# Mutating a helical minibinder against a bacterial VOC family protein

The target was a bacterial protein of the vicinal oxygen chelate (VOC) family, possibly a single domain of it. The site was a largely hydrophobic stretch of beta strands with adjoining loops.

Target sequence: MATQISPMLAVSDGAAAIEFYKQAFGAEELWRLGEDGAVAGLSIDGARFFLAVQSPPATRSPSVAGHTTVRIELFVDDPQGVQERAVAAGGQARSPVIERQHETTGPSPDLRVLQGSVTDPFGHVWLIGKFLD

Starting binder, 74 residues: MTAQEEFQRLMDEGMRRLEEYRAQAERYDENAGGEISEEDEAELIRLYGRLLDMAVLIMGAKKRNPNVDLKYER

Here is the predicted structure of the unmutated complex.
Amino acid sequence: MATQISPMLAVSDGAAAIEFYKQAFGAEELWRLGEDGAVAGLSIDGARFFLAVQSPPATRSPSVAGHTTVRIELFVDDPQGVQERAVAAGGQARSPVIERQHETTGPSPDLRVLQGSVTDPFGHVWLIGKFLD
Amino acid sequence: MTAQEEFQRLMDEGMRRLEEYRAQAERYDENAGGEISEEDEAELIRLYGRLLDMAVLIMGAKKRNPNVDLKYER
């Protein structure tokens, strides 16, 4: 079995967060504890993650804390479309989806990537990207 | 125990821990206008941790058997 990473995101409003991730990223709600979404498990195309409503002093959403310590990158087939849906769902674009090209000094061809970024309503930063070629 | 029964048991325990956490959260909020004791804060942190511990178990049960869900008796 390949190693997997499944973060648990602190959010300020569980039900709102579940709805945002459904609309923005097509997330499937796998389960929730409490109708208000106190804790939930989600999946984006089989990639699982969790959320939990913040509990000061233990955890805070980045929007309440005023910063985040991580950025989360989604690799998707259509970064522009996903970014547009994330903004329509209530996220704020940080960077537009642009092609970036990294020249290599070895035998490999230049690395081409599409990448944009969105801050969600809970302060989590999502990079939305695709390797080209 | 069936996969459905195991999932239900885990969800029931998760809900019990949520109720426990919420009761302490209410006590914590009632003291927010005054000084909050270190004991009340430590208990809130502990109960939150116990609640969150259920997430991996519930996810594991769902991952093992994707069709389990909360079911209504018929």

In the starting design, helix 1 of the binder ran past target Leu33, Gly34, Asp36 and Ser55. Helix 2 stretched from the target's Pro57 loop across its Val39, Phe50 and Trp31 to its Arg48. Each effect below reflects how a predicted interface was rated, so structures and outcomes alike were computed, not measured. All mutations were in the binder.

## Trial 1: p.Tyr21Phe, p.Leu51Glu

Tyr21 hydrogen-bonded to target Ser55, and Leu51 rested on target Val39. When it came to this pair, predicted binding got far worse than for the starting design.

Phe21 still touched Ser55 but lost the hydrogen bond, while Glu51 put a carboxylate against hydrophobic Val39. Either could have been costly, and new contacts from Met11 to target Trp31 and from Lys63 to target Gln4 did not compensate.

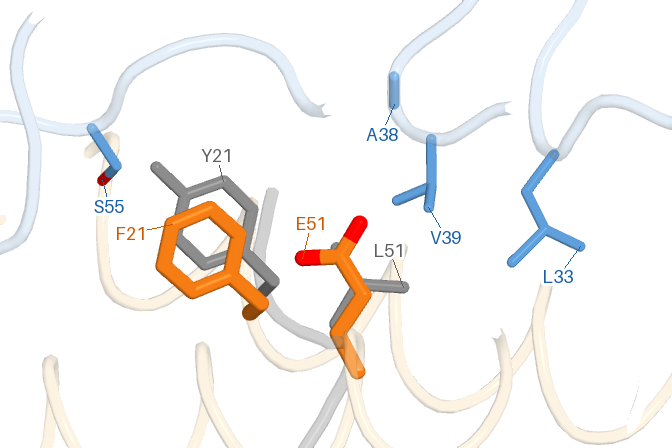
Binder p.Leu51Glu and p.Tyr21Phe near target Val39 and Ser55, with old side chains in gray, new ones in orange and target residues in blue. Throughout, dashed lines are the polar contacts of just the one model drawn; only those that persist from model to model count as bonds in the text.

## Trial 2: p.Tyr28Glu, p.Ile45Leu, p.Ile58Met, p.Lys63Arg

Tyr28 and Ile45 leaned on the target's Pro57 loop, Ile58 covered target Trp31 and Leu33, and Lys63 lay beside the like-charged target Arg48. Modelled binding under these mutations was severely impaired.

The binder could no longer be placed reliably. Losing a ring against Pro57 or reshaping the Trp31 contact may have hurt, but no single mutation could be blamed.

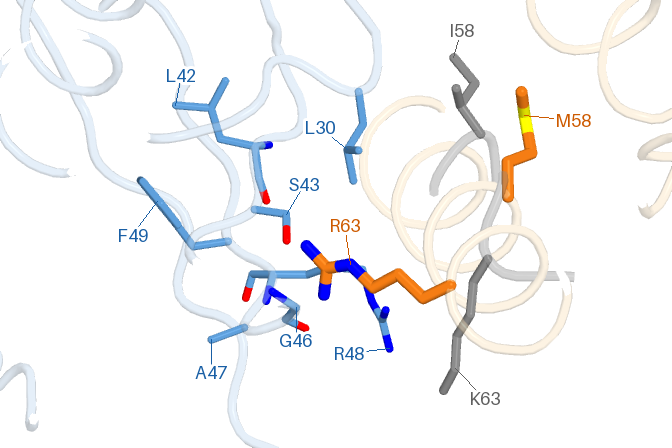
Binder p.Lys63Arg and p.Ile58Met, overlaid on the earlier design's pose, with target Leu30 and Arg48.

## Trial 3: p.Leu18Met, p.Ile45Leu, p.Tyr48Arg, p.Ile58Val

Tyr48 hydrogen-bonded to target Thr59 and the Val53 backbone while nestling against target Ser55 and Ala58. Leu18 touched target Ala38, and Ile45 and Ile58 sat as before. What followed from these changes was a large predicted impairment.

No trustworthy binding geometry emerged. The loss of Tyr48 was a plausible cause, since flexible arginine cannot readily mimic a ring tipped with a hydroxyl, though it was not tested alone.

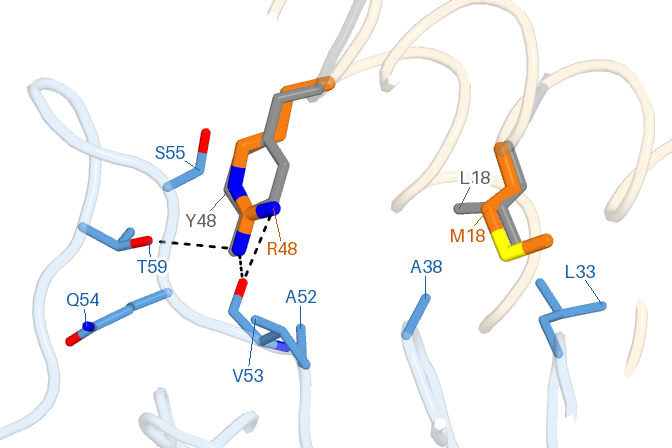
Binder p.Tyr48Arg and p.Leu18Met with target Ala38, Val53, Ser55 and Thr59.

## Trial 4: p.Ala55Trp, p.Ile58Tyr

Ala55 sat against target Trp31 and Phe50, with Ile58 nearby on target Trp31 and Leu33. For these two aromatics, the computed verdict was strongly unfavorable.

The arrangement of the complex became uncertain. Alanine lets a helix lie close to a sheet, so the added bulk probably had nowhere to go.

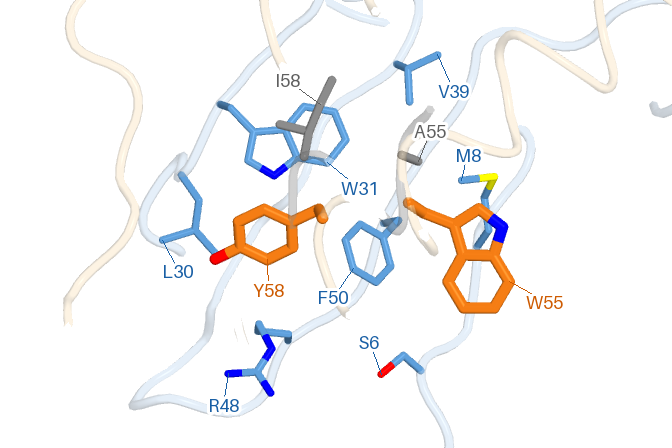
Binder p.Ile58Tyr and p.Ala55Trp with target Trp31, Val39 and Phe50.

## Trial 5: p.Tyr21Glu, p.Lys63Gln

This trial replaced the tyrosine bonded to target Ser55 and the lysine next to target Arg48. Compared with the best design so far, still the starting one, it produced far looser predicted binding.

The prediction was too uncertain to show new contacts. Glutamate may have been a poor substitute for a ring that both covered and hydrogen-bonded to Ser55.

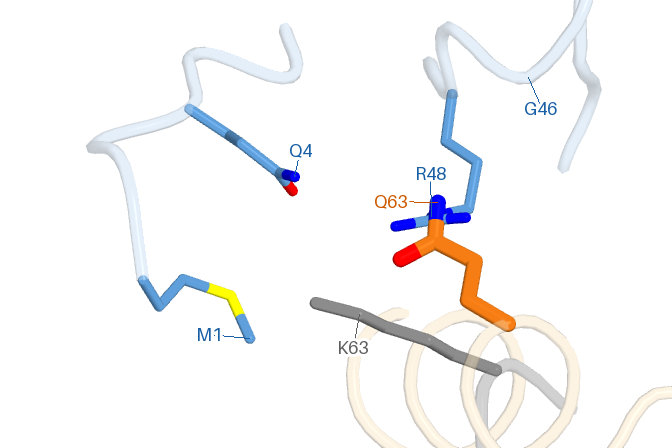
Binder p.Lys63Gln, superimposed on the earlier design's pose, near target Gln4 and Arg48.

## Trial 6: p.Lys63Gln, p.Asn67Asp

Lys63, beside target Arg48, was changed again, now with Asn67, a loop residue without lasting target contact. The model expected binding to hold about level, and the starting design stayed.

Gln63 hydrogen-bonded to Arg48 and removed the like-charge pairing, without evident benefit. Its tolerance here pointed to p.Tyr21Glu as the likely problem in trial 5.

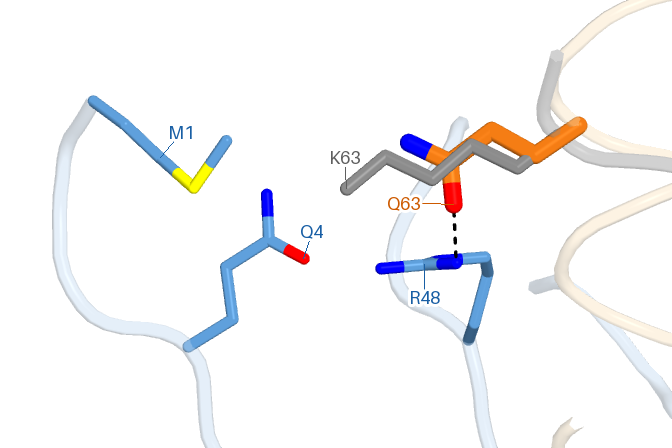
Binder p.Lys63Gln with target Met1, Gln4 and Arg48.

## Trial 7: p.Leu52Tyr, p.Met59Phe

Leu52 contacted target Met8 and Val39, while Met59 fitted among target Leu30, Gly41, Arg48 and Phe50. With these mutations, predicted binding got much worse.

The variant found no convincing position on the target. Rigid rings probably fitted poorly where leucine and pliable methionine had followed the surface of the sheet.

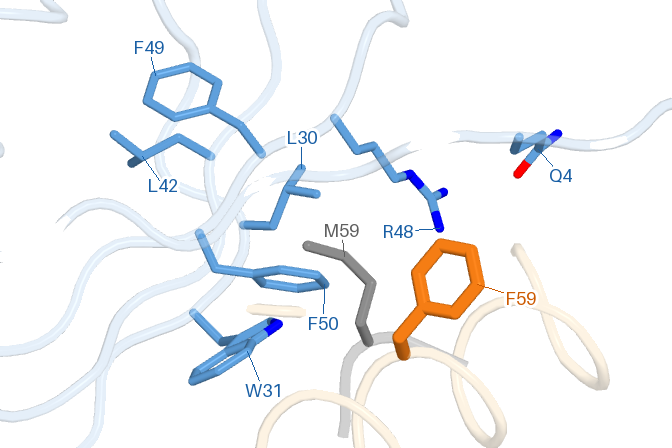
Binder p.Met59Phe with target Leu30, Trp31, Arg48 and Phe50.

## Trial 8: p.Met15Glu, p.Tyr21His

Met15 lay over target Leu33 and Gly34, and Tyr21 engaged target Ser55. Predicted binding under this pair was improved, and both mutations were carried forward.

Glu15 kept the Leu33 contact and added a hydrogen bond to the Gly34 backbone, while His21 preserved the bond to Ser55 with a smaller ring. Exposed loop backbone suits a polar partner, which may explain the gain, although the two contributions were not separated.

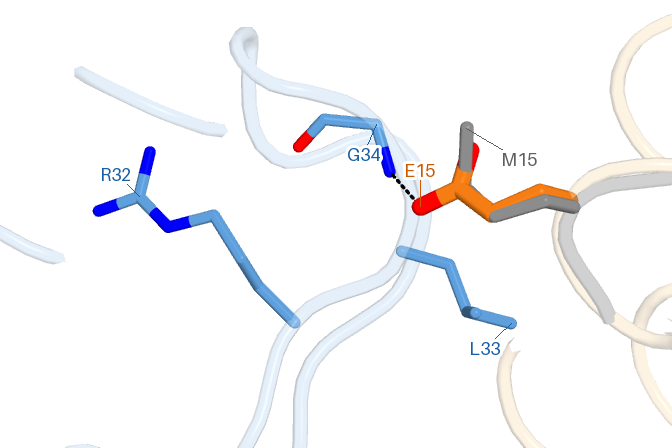
Binder p.Met15Glu with target Arg32, Leu33 and Gly34.

## Trial 9: p.Leu18Ile, p.Arg22Tyr, p.Tyr48Ala, p.Ala55Gly

Leu18 touched target Ala38, Arg22 formed a salt bridge with target Asp36, Tyr48 bonded to target Val53 and Thr59, and Ala55 met target Trp31 and Phe50. The predicted consequence of changing them was a major impairment.

No dependable complex was obtained. The mutations removed a charge partner, a well-connected ring and a helix-favoring alanine, any of which could have mattered.

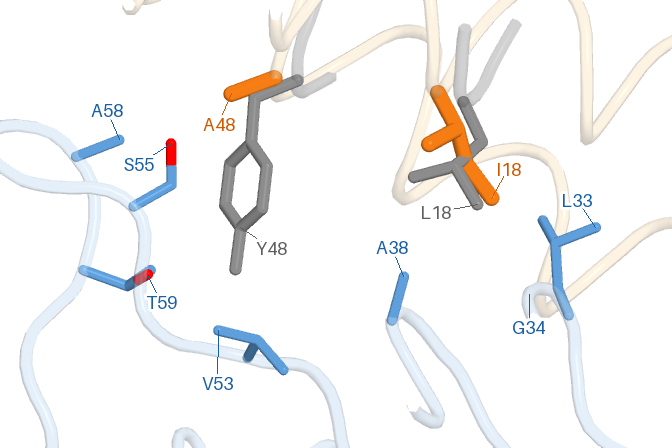
Binder p.Tyr48Ala and p.Leu18Ile with target Ala38, Val53, Ser55 and Thr59.

## Trial 10: p.Lys62Arg, p.Lys63Tyr

Lys62 rested on target Leu30, and Lys63 on target Arg48. The computed binding verdict was roughly neutral, and neither mutation was kept.

Arg62 only grazed target Leu30 and Trp31, while Tyr63 lay against Arg48. This end of helix 2 appeared forgiving.

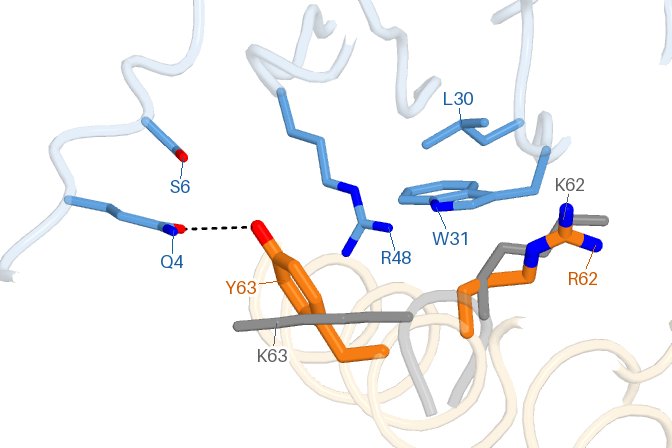
Binder p.Lys63Tyr and p.Lys62Arg with target Leu30, Trp31 and Arg48.

## Trial 11: p.Glu15Gly, p.Arg22Trp, p.Ile45Val, p.Leu52Phe

Glu15 bonded to target Gly34, Arg22 paired with target Asp36, Ile45 touched target Pro57 and Ala58, and Leu52 spanned target Met8 and Val39. Against the best design so far, this variant gave much looser modelled binding.

Gly15 and Trp22 merely brushed target Leu33 and Ala38, respectively, with the hydrogen bond and salt bridge gone. Val45 kept only Ala58, and Phe52 only Met8. Together these losses probably outweighed a contact gained between Tyr28 and target Pro57.

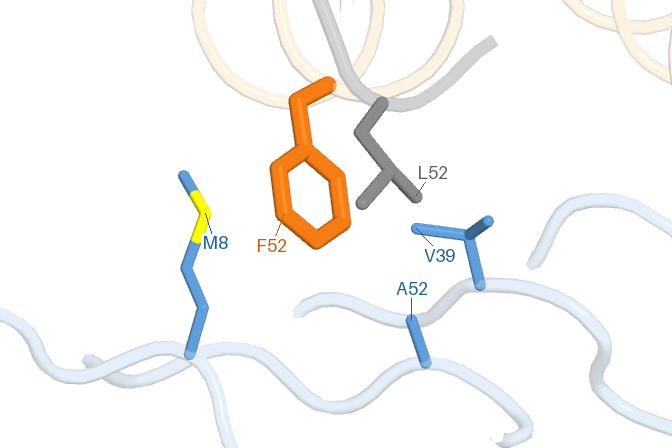
Binder p.Leu52Phe with target Met8, Val39 and Ala52.

## Trial 12: p.Glu20Ala, p.Met54Leu

Neither Glu20 in helix 1 nor Met54 in helix 2 consistently touched the target. The model expected binding to hold, and the pair was not adopted.

The replacements also stayed out of the interface, which presumably explained the lack of effect.

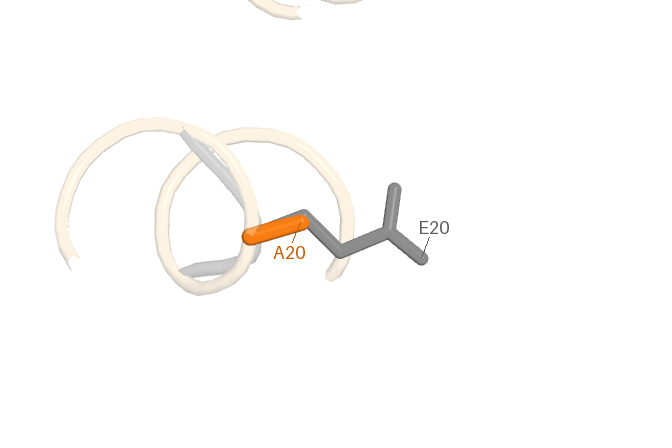
Binder p.Glu20Ala, with no target residue near enough to draw.

## Trial 13: p.Glu15Met, p.His21Tyr, p.Asp53Glu, p.Lys63Glu

Glu15 and His21, bonded to target Gly34 and Ser55, reverted to their starting identities. Asp53 had no regular target partner, and Lys63 faced target Arg48. Predicted binding stayed about where it was, so the trial 8 design remained.

Met15 lost the backbone hydrogen bond, Tyr21 held on to Ser55, and Ile45 slipped off target Ala58. Glu53 made no stable contact, but Glu63 formed a salt bridge with Arg48, which may have offset the reversions.

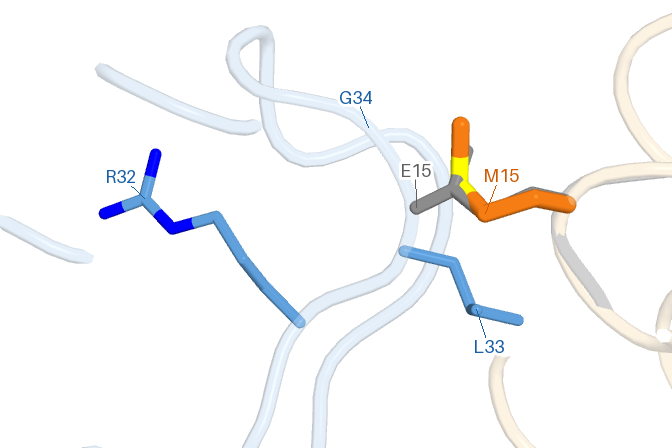
Binder p.Glu15Met with target Arg32, Leu33 and Gly34.

## Trial 14: p.Arg22Lys, p.Lys63Gln, p.Leu70Pro, p.Glu73Met

Arg22 paired with target Asp36 and Lys63 adjoined target Arg48, while Leu70 and Glu73 in the binder's tail had no persistent contacts. Computed binding under this set was improved, and all four were carried forward.

Lys22 kept the salt bridge, Gln63 hydrogen-bonded to Arg48, and Pro70 settled on target Trp31. Met73 stayed free, and Ile45 lost target Ala58. Proline stiffens a loop and sits well on aromatic rings, making it a plausible but unproven contributor, especially as Gln63 had brought no evident gain in trial 6.

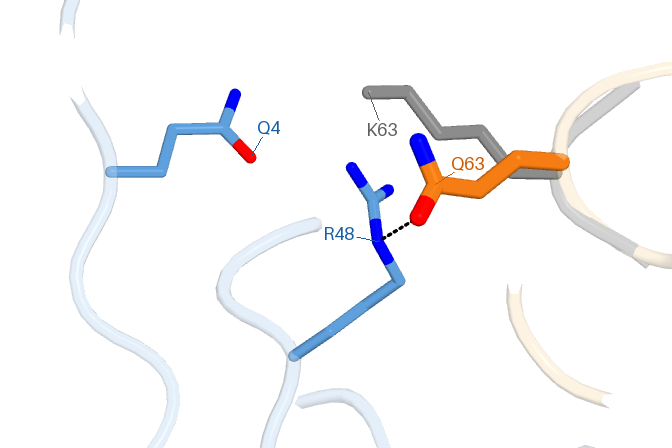
Binder p.Lys63Gln with target Gln4 and Arg48.

## Trial 15: p.Gly60Asp, p.Asp69Lys

The binder was changed at Gly60 in helix 2 and Asp69 in the tail, neither in steady contact with the target. What followed was a predicted enhancement, and both mutations were kept.

The new residues did not engage the target either, but binder Tyr72 now lay against target Glu29, hydrogen-bonding to it and to the backbone of target Arg32. The effect was probably indirect, perhaps through a firmer helix or a repositioned tail.

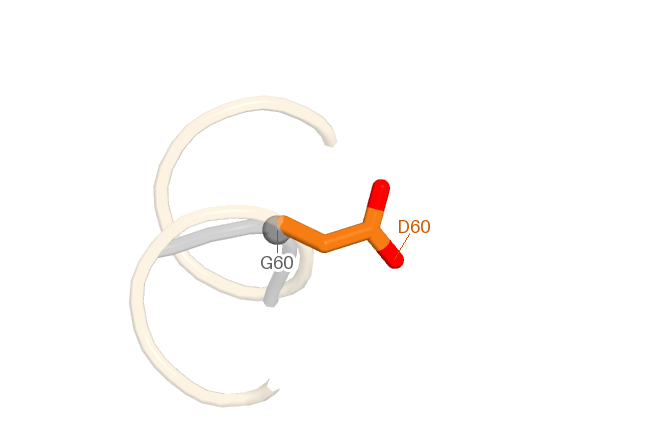
Binder p.Gly60Asp, with no target residue within drawing range.

## Trial 16: p.Met11Phe, p.Leu18Phe, p.Glu41Arg, p.Leu52Ile

Met11 touched target Trp31 and Leu33, Leu18 target Ala38, Glu41 target Pro57, and Leu52 target Met8 and Val39. The modelled verdict on replacing them was heavily unfavorable.

The binder's placement was too doubtful for contacts to explain the result. Crowding by the phenylalanines was one possibility, and a poor fit of beta-branched isoleucine another.

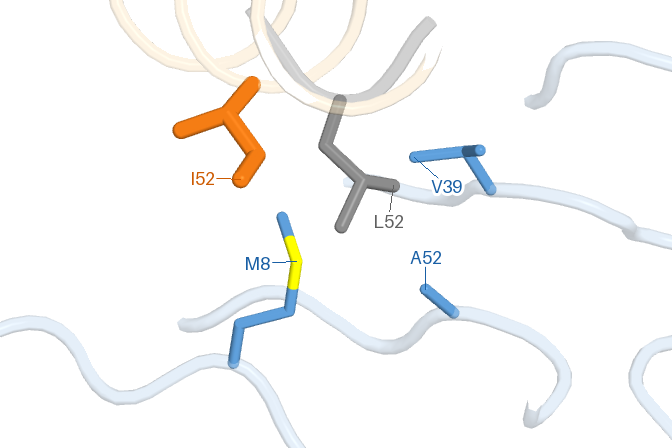
Binder p.Leu52Ile, overlaid on the earlier design's pose, with target Met8, Val39 and Ala52.

## Trial 17: p.Arg9Met, p.Lys22Arg

Arg9 in helix 1 had no lasting target contact, and Lys22 paired with target Asp36. Compared with the best design so far, these mutations produced about equivalent predicted binding and were not retained.

Met9 stayed off the interface and Arg22 made the same salt bridge, suggesting that either positive side chain would serve.

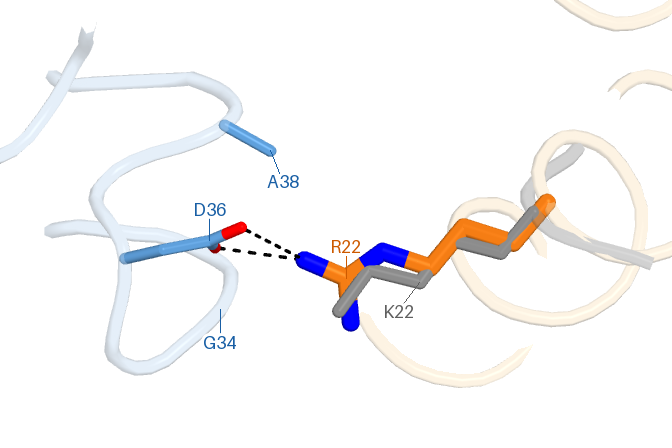
Binder p.Lys22Arg with target Gly34, Asp36 and Ala38.

## The final design

The overall best came from trial 15, with a confidently modelled interface and far better predicted binding than the start. It carried p.Met15Glu, p.Tyr21His, p.Arg22Lys, p.Gly60Asp, p.Lys63Gln, p.Asp69Lys, p.Leu70Pro and p.Glu73Met.

Final sequence: MTAQEEFQRLMDEGERRLEEHKAQAERYDENAGGEISEEDEAELIRLYGRLLDMAVLIMDAKQRNPNVKPKYMR

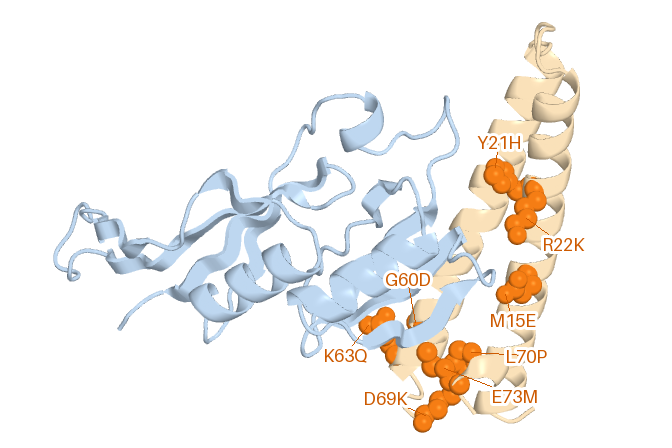
The whole final complex, with the target in pale blue, the binder in pale orange and side chains that differ from the start as orange spheres.

## What this target wants from a binder

The predictions favored a mostly aliphatic binder face against the target's strands: Met11, Leu18, Leu51, Leu52, Ile58 and Met59 around a small Ala55. They also favored keeping Tyr48, which combined packing with hydrogen bonds to target Val53 and Thr59.

Around that core, they favored matched polar partners: glutamate at 15 for the target's Gly34 backbone, a hydrogen-bonding ring at 21 for target Ser55, and lysine or arginine at 22 for target Asp36. Position 63 accepted glutamine, glutamate or tyrosine beside target Arg48. The best design also used its tail, with Pro70 on target Trp31, Tyr72 on target Glu29 and Arg32, and Met73 on target Glu29.

The predictions disfavored variants that put new aromatic bulk or charge into the core, replaced Tyr48, or gave up the bonds to target Ser55 or Asp36. Those mutations always came in groups, so the overall pattern is firmer than the case against any single one.